# A minibinder against the fatty acid kinase subunit A-like middle domain

The binder covers a stretch of β-sheet on a fatty acid kinase subunit A-like middle domain-containing protein from the Terrabacteria group. This surface offers a hydrophobic patch of leucine and valine, a neighbouring lysine and an acidic loop. All structures and binding outcomes described here are computational predictions, not measurements.

Target sequence: MLEFKYDTQLLIEGENLDEDAINDYFTNNFKGDCLLAVGDEELIKIHFHTNEPWEVMEYCSSLGEIYDIVIEDMDRQARGLHG

Starting binder, 84 residues: SEKLRRESNIALEEIRRRLDEFGVPYEILPIRRPTYTRFVITLTYDHQAYVVDVVQDPNDPSLFHVTLRDSEGNVLREEEVRVN

The predicted pose of the binder on its target:
């Protein structure tokens, strides 16, 4: 069993996106690991392992338009199942 | 500009080729703005996530600055690469 089961990836498109502020928010407000929040003021790529991907999507949607959303269940994948 | 696009397209194809040979899952996010071209590459190796950040030199369109970071933001490697 993995500590965090969902591999959560998405893009955020917006204006005045603050990469450092987003990294800080994830670190301070979400339980997870393997955080990548990278990009520029208009486009940020998110990668994060978490048990509550819906909370991540809610926060990210408040920053801009979210798209290319992929959520995969890594526990199922570790069992050879489709996740 | 069109001049910057030629060299960055060559760089993108070379990056894709090398990553395919390396054999890891990866995604390339091209970020093209009027004032710069950058490729943000996310990849997974040994169950860890990494970022390769590729920035075209603003004064030399054939020169690219490449930085490898881990998921904690630590710079693991920096290189300059020239394309023809």
């Amino acid at each position: 069993m993995l500590e965090f089961k969902y591999d959560t990836q998405l893009l955020i498109e917006g204006e005045n996106l603050d990469e450092d502020a987003i990294n800080d928010y994830f670190t301070n407000n979400f339980k997870g690991d393997c955080l990548l929040a990278v990009g520029d003021e208009e486009l940020i790529k998110i990668h994060f392992h978490t048990n509550e991907p819906w909370e991540v999507m809610e926060y990210c949607s408040s920053l801009g338009e979210i798209y290319d959303i992929v959520i995969e269940d890594m526990d199922r994948q570790a069992r050879g199942l489709h996740g | 500009s069109e001049k910057l696009r030629r060299e960055s397209n060559i760089a993108l194809e070379e990056i894709r080729r090398r990553l395919d040979e390396f054999g890891v899952p990866y995604e390339i996010l091209p970020i093209r703005r009027p004032t710069y071209t950058r490729f943000v590459i996310t990849l997974t190796y040994d169950h860890q996530a990494y970022v390769v950040d590729v920035v075209q030199d603003p004064n030399d369109p054939s020169l690219f600055h490449v930085t490898l970071r881990d998921s904690e933001g630590n710079v693991l490697r920096e290189e300059e690469v020239r394309v023809n």

At the start, binder Val40, Thr42, Ala49 and Val51 cover target Leu36 and Val38, while binder Leu29 rests on target Leu11 and Leu43. Binder Glu27 pairs with target Lys45, and binder Arg33, Tyr36 and Arg38 engage the acidic loop at Gly39, Asp40 and Glu42.

Every edit is to the binder. Each design is made from, and compared with, the parent sequence, meaning the best design up to that point.

## 1. Ala49Gly

Ala49Gly, in strand 3, comes out behind in the prediction. The alanine methyl group rests on target Leu36, whereas glycine keeps no regular contact. Losing that packing probably matters, and glycine may also loosen the strand.

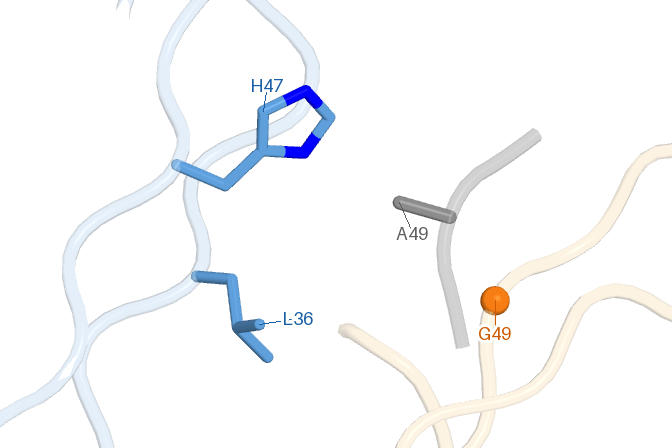
Ala49Gly near target Leu36 and His47, with the old side chain gray, the new one orange and target residues blue. Dashes in these pictures mark polar contacts in a single prediction; the text goes by what most predictions agree on, which may be fewer bonds.

## 2. Tyr50Leu

With Tyr50Leu, also in strand 3, the design falls behind in the prediction. Tyrosine only grazes target Leu36, and leucine has no lasting contact. So small a difference at the interface does not explain the result.

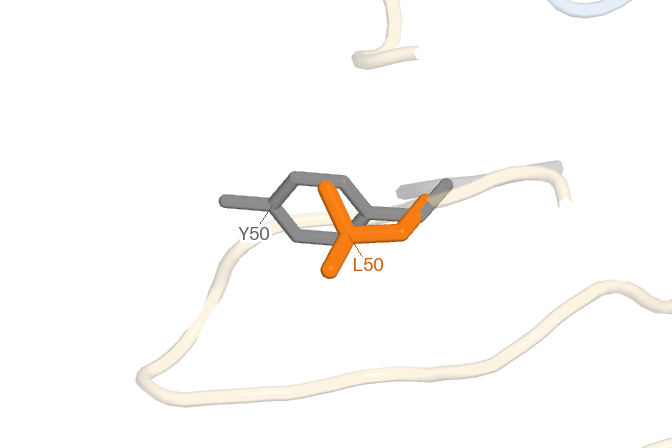
Tyr50Leu, with no target residue close enough to draw.

## 3. Leu29Val

Leu29Val, in strand 1, comes out far ahead in the prediction and joins the parent sequence. Leucine lies against target Leu11 and Leu43; valine keeps Leu11 and exchanges Leu43 for Lys45. Shorter and β-branched, valine suits a strand and may let the two surfaces settle together more closely.

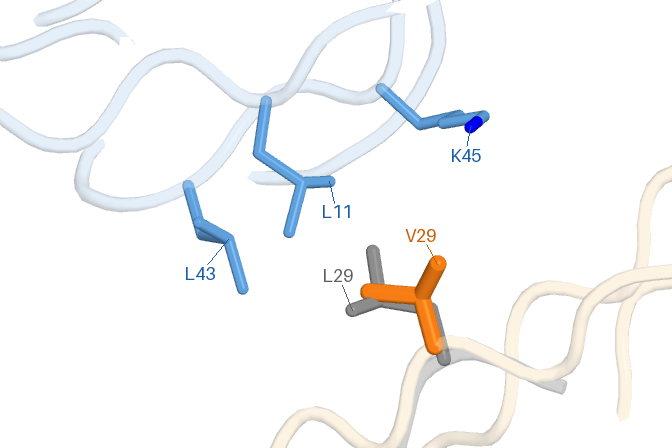
Leu29Val with target Leu11, Leu43 and Lys45.

## 4. Arg38Thr

The prediction puts Arg38Thr, in strand 2, far behind. Arginine hydrogen-bonds to the backbone of target Gly39, and with threonine the binder cannot be placed reliably. Threonine is probably too short to reach that loop.

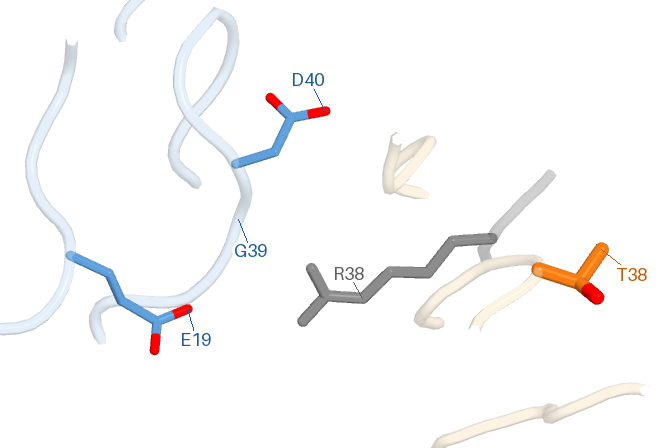
Arg38Thr with target Glu19, Gly39 and Asp40.

## 5. Thr42Gln

Thr42Gln, in strand 2, lands far behind in the prediction. Threonine sits against target Leu36, while the glutamine design has no dependable docking arrangement. A longer, flexible polar side chain may fit poorly beside this hydrophobic patch.

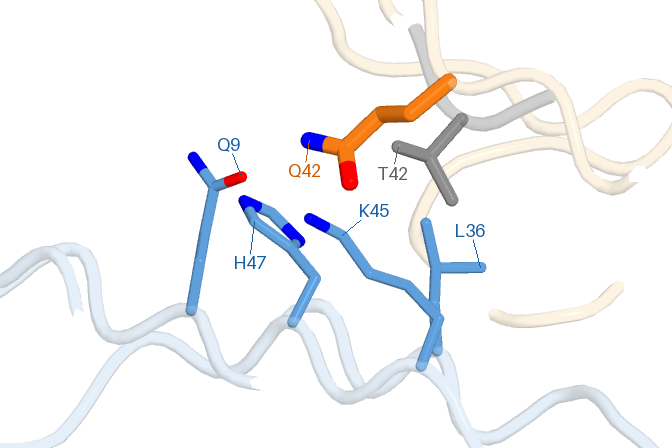
Thr42Gln with target Gln9, Leu36, Lys45 and His47.

## 6. Pro30Asn and Ser71Ala

Together, Pro30Asn in strand 1 and Ser71Ala in a loop come out far behind in the prediction. The proline brushes target Leu43, and the serine lightly meets target Cys34, Leu35 and Leu36. After the edits, the binder's placement is uncertain. Such faint contacts explain little, and neither edit can be singled out.

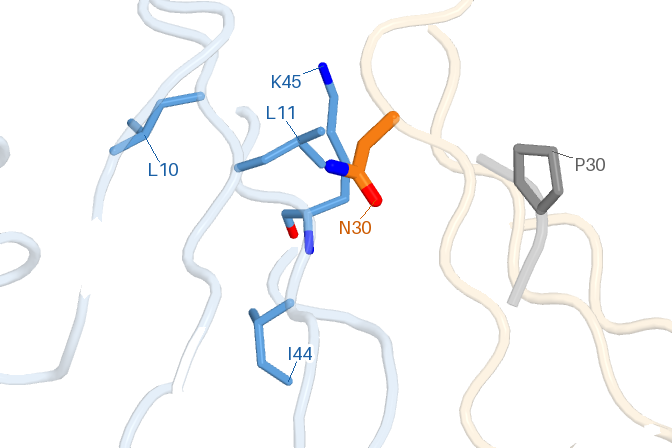
Pro30Asn laid onto the parent's pose, with target Leu10, Leu11, Ile44 and Lys45.

## 7. Phe22Met and His47Gly

Phe22Met in helix 1, paired with His47Gly in a loop, falls far behind in the prediction. Position 22 has no regular target contact in either design, and binder position 47 skims target Cys34 in both. The contacts offer no explanation, though either edit could disturb the binder's own fold.

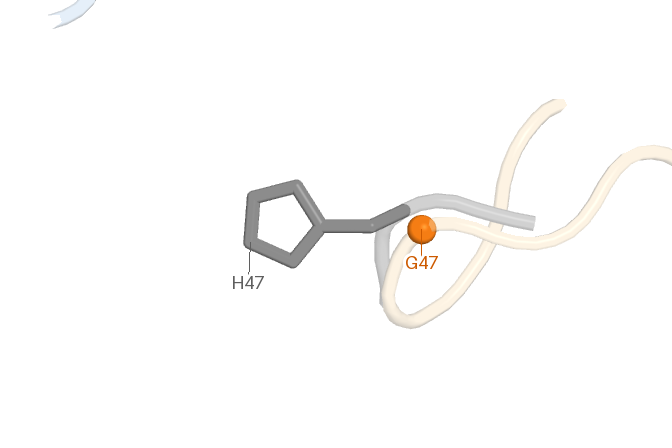
Binder His47Gly, with no target residue near enough to show.

## 8. Thr44Glu

Thr44Glu, in strand 2, comes out ahead in the prediction and is carried forward. Threonine only just reaches target His47. Glutamate lies against that ring and hydrogen-bonds to both His47 and His49 of the target. These bonds appear to outweigh the cost of bringing a negative charge near target Asp7.

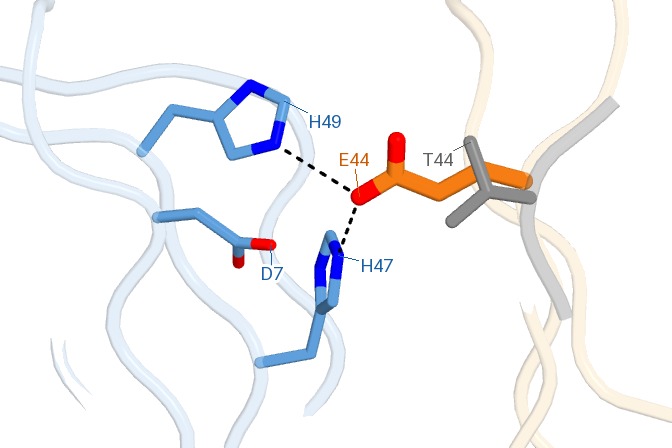
Thr44Glu with target Asp7, His47 and His49.

## 9. Arg33Met and Tyr36Trp

Combining Arg33Met in strand 1 with Tyr36Trp in strand 2 leaves the design far behind in the prediction. Arginine forms salt bridges with target Asp40 and Glu42, and tyrosine hydrogen-bonds to Asp40. The edited binder has no well-defined position on the target. Losing the positive charge, the hydroxyl or both could be responsible.

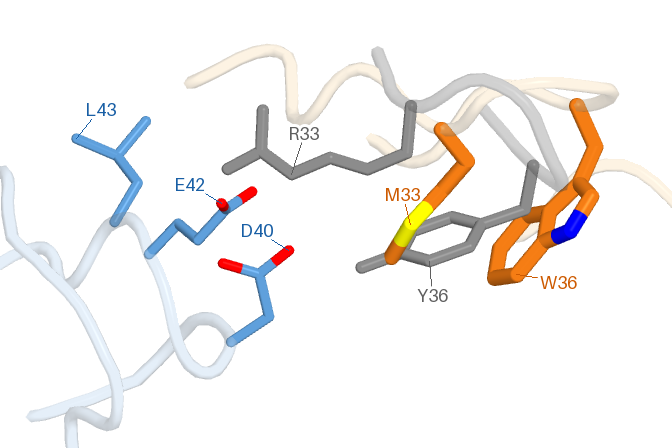
Arg33Met and Tyr36Trp laid onto the parent's pose, with target Asp40, Glu42 and Leu43.

## 10. Val29Tyr

Val29Tyr, in strand 1, comes out far behind in the prediction. Tyrosine keeps valine's contacts with target Leu11 and Lys45 and even adds a hydrogen bond to the lysine, so contacts alone do not account for this. Since leucine also trails valine, the position seems to prefer a compact side chain.

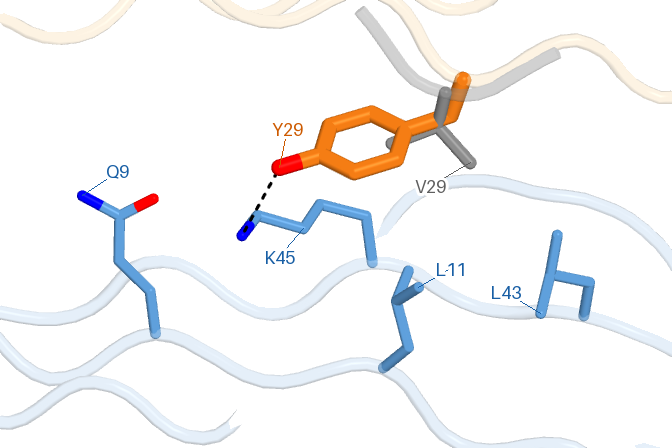
Val29Tyr with target Gln9, Leu11, Leu43 and Lys45.

## 11. Tyr50Val

The prediction places Tyr50Val behind the parent sequence. Both residues make only glancing contact with target Leu36. With leucine and valine each trailing here, tyrosine may be supporting strand 3 within the binder itself.

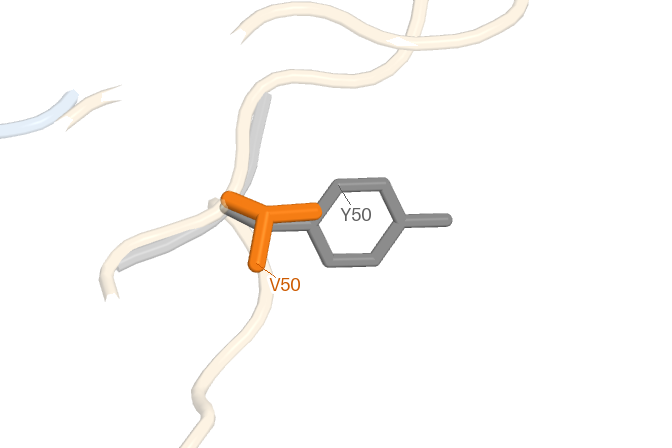
Tyr50Val, with no target residue within drawing range.

## 12. Arg77Lys

Arg77Lys, in strand 5, comes out about level in the prediction and is not adopted. The charge is conserved, and neither residue engages the target consistently. Elsewhere, binder Ser71 loses its packing against target Cys34, at no evident cost.

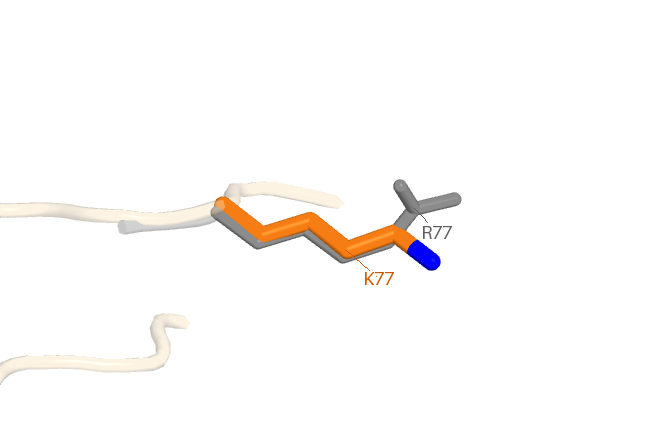
Arg77Lys, with no target residue close enough to appear.

## 13. Glu44Pro and Ser71Lys

With Glu44Pro and Ser71Lys, the design drops far behind in the prediction. Proline gives up the hydrogen bonds to target His47 and His49, merely brushing the former, and the lysine meets target Leu36 where serine meets Cys34.

Packing shifts elsewhere too. Binder Ile31 gains target Leu43, and binder His47 gains target Cys34, while binder Arg38, Ala49 and Val51 lose packing against target Gly39, Cys34 and Leu36, respectively. Proline may distort strand 2, but its effect cannot be separated from the lysine's.

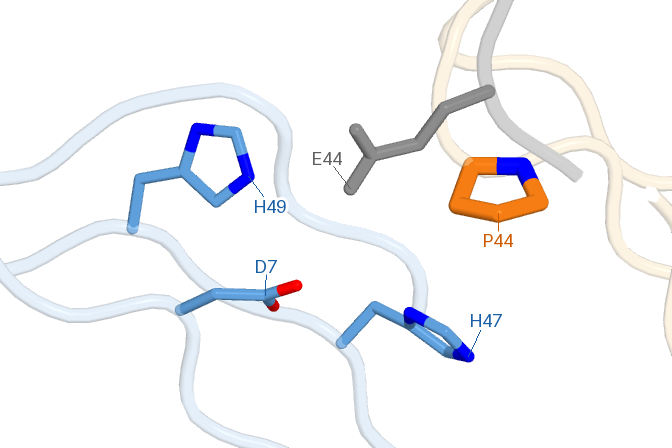
Glu44Pro with target Asp7, His47 and His49.

## 14. Asp46Glu

Asp46Glu, in a loop, is roughly even with the parent sequence in the prediction, so aspartate stays. Neither residue holds a target contact, which plausibly makes a slightly longer acid unimportant.

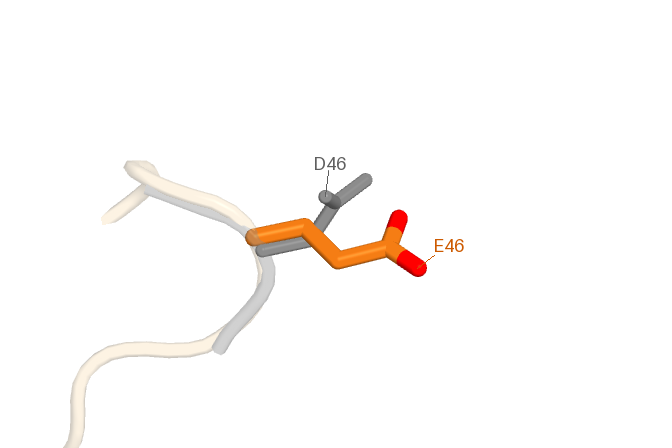
Asp46Glu, with no target residue near enough to draw.

## 15. Glu27Asp and Leu76Tyr

Glu27Asp in strand 1 and Leu76Tyr in strand 5 come out ahead in the prediction, and both are kept. In the parent sequence, Glu27 now only skims target Gln9 and Lys45. The shorter aspartate sits against Lys45 and restores the salt bridge seen at the start. Position 76 has no regular target contact before or after. The salt bridge is a plausible cause, but neither edit is tested alone.

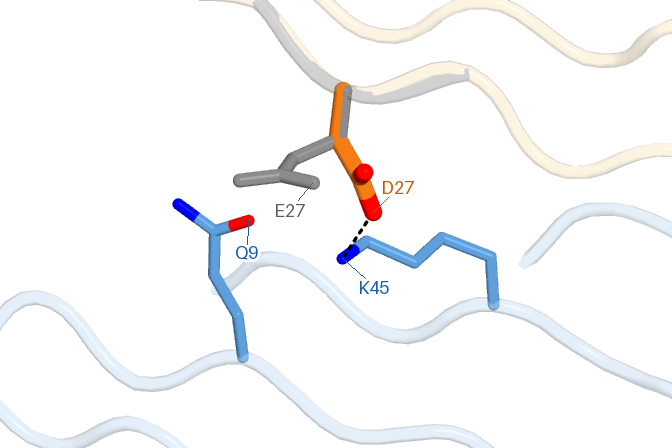
Glu27Asp with target Gln9 and Lys45.

## 16. Ile31Arg

Ile31Arg, in strand 1, ends up far behind in the prediction. Isoleucine rests on target Gly39. Arginine instead lies along target Leu43 and forms salt bridges with Asp40 and Glu42, while binder Arg33 gains one with target Glu41. These additions do not explain the setback. Possibly the neighbouring arginines compete for the same acids, or the close fit over Gly39 matters more.

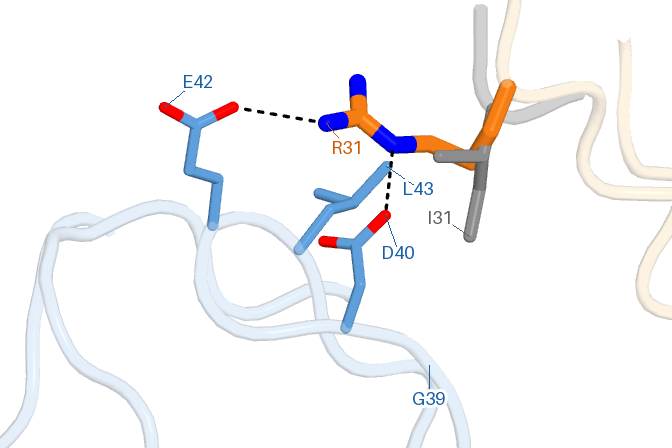
Ile31Arg with target Gly39, Asp40, Glu42 and Leu43.

## 17. Arg33Gln and Ser71Val

The pair Arg33Gln and Ser71Val comes out far behind in the prediction. Neutral glutamine loses the salt bridges to target Asp40 and Glu42, and valine contacts target Leu36 in place of Cys34. Binder Ile31 and Glu44 also lose packing against target Gly39 and His47, respectively. The missing charge is a likely contributor, although the loop edit may share the blame.

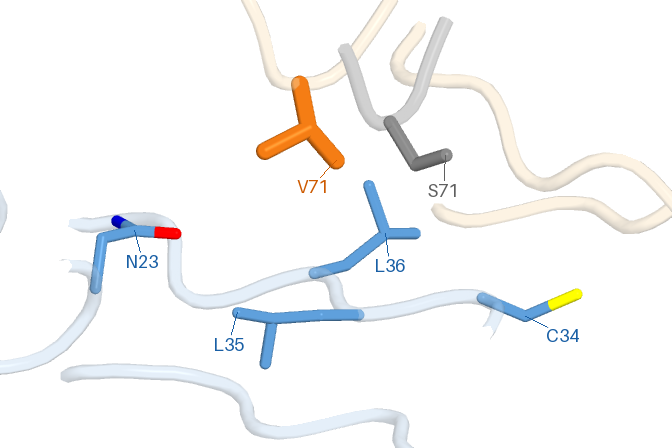
Ser71Val with target Asn23, Cys34, Leu35 and Leu36.

## 18. Tyr36Glu and Ser71Ile

Tyr36Glu with Ser71Ile falls far behind in the prediction. Glutamate loses tyrosine's hydrogen bond to target Asp40 and finds no lasting replacement. Isoleucine trades target Cys34 for Leu36, and binder Arg38 no longer lies against target Gly39. The acidic loop may repel glutamate, or the bulkier residue at 71 may shift the binder.

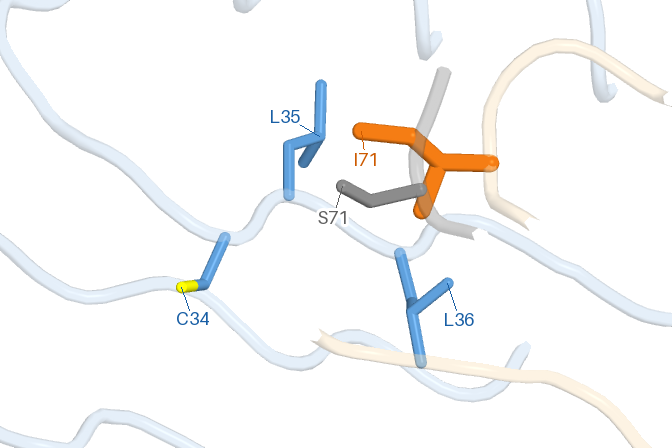
Ser71Ile with target Cys34, Leu35 and Leu36.

## 19. Pro30Glu

The prediction leaves Pro30Glu far behind. Proline makes only slight contact with target Leu43, yet with glutamate the binder cannot be positioned with confidence. The design containing Pro30Asn behaves similarly, suggesting that proline's rigid backbone helps shape strand 1.

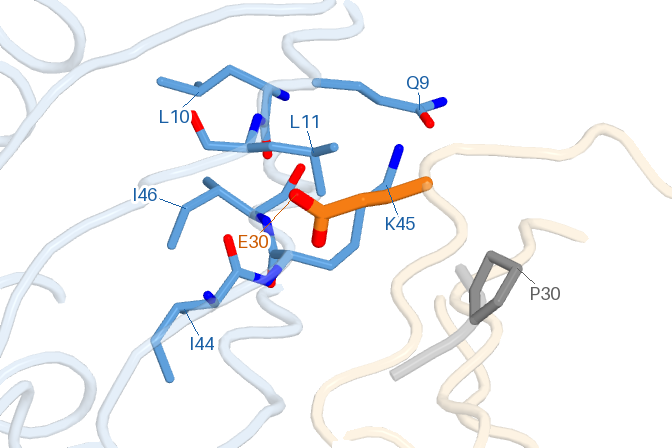
Pro30Glu laid onto the parent's pose, with target Gln9, Leu10, Leu11, Ile44, Lys45 and Ile46.

## What this target wants from a binder

The best design overall is design 15, carrying Glu27Asp, Leu29Val, Thr44Glu and Leu76Tyr. It comes out far ahead of the start in the prediction, with a confidently modelled interface.

Final sequence: SEKLRRESNIALEEIRRRLDEFGVPYDIVPIRRPTYTRFVITLEYDHQAYVVDVVQDPNDPSLFHVTLRDSEGNVYREEEVRVN

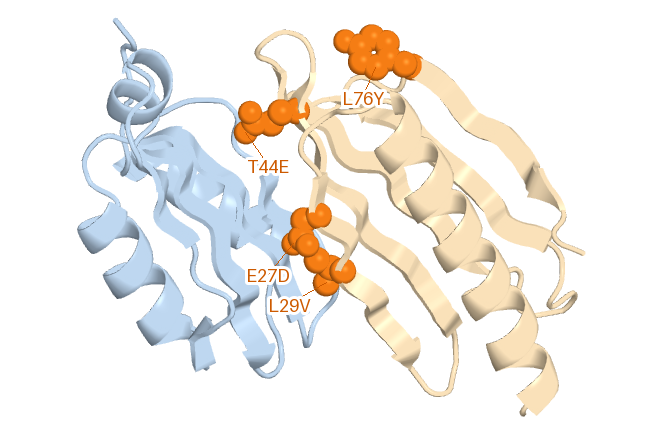
The final complex, with the target pale blue, the binder pale orange and side chains that differ from the start as orange spheres.

Over the hydrophobic surface, the predictions favor compact side chains. Binder Val29, against target Leu11 and Lys45, gives the largest gain. Binder Val40, Thr42, Ala49 and Val51 cover target Cys34, Leu36 and Val38, although positions 40 and 51 are untested.

Around that surface, they favor well-placed polar partners: glutamate at binder position 44 for target His47 and His49, and probably aspartate at 27 for target Lys45. At the acidic loop, they favor keeping the binder's positive Arg33, hydrogen-bonding Tyr36 and Arg38, and hydrophobic Ile31. The evidence for positions 27, 33 and 36 comes only from paired edits.

The predictions argue against bulk at binder position 29, arginine at 31, threonine at 38, glutamine at 42 and glycine at 49. They also favor retaining binder Pro30 and Tyr50 despite their faint contacts. Every design replacing Ser71 falls far behind, but always alongside another edit, so keeping serine there is only a precaution.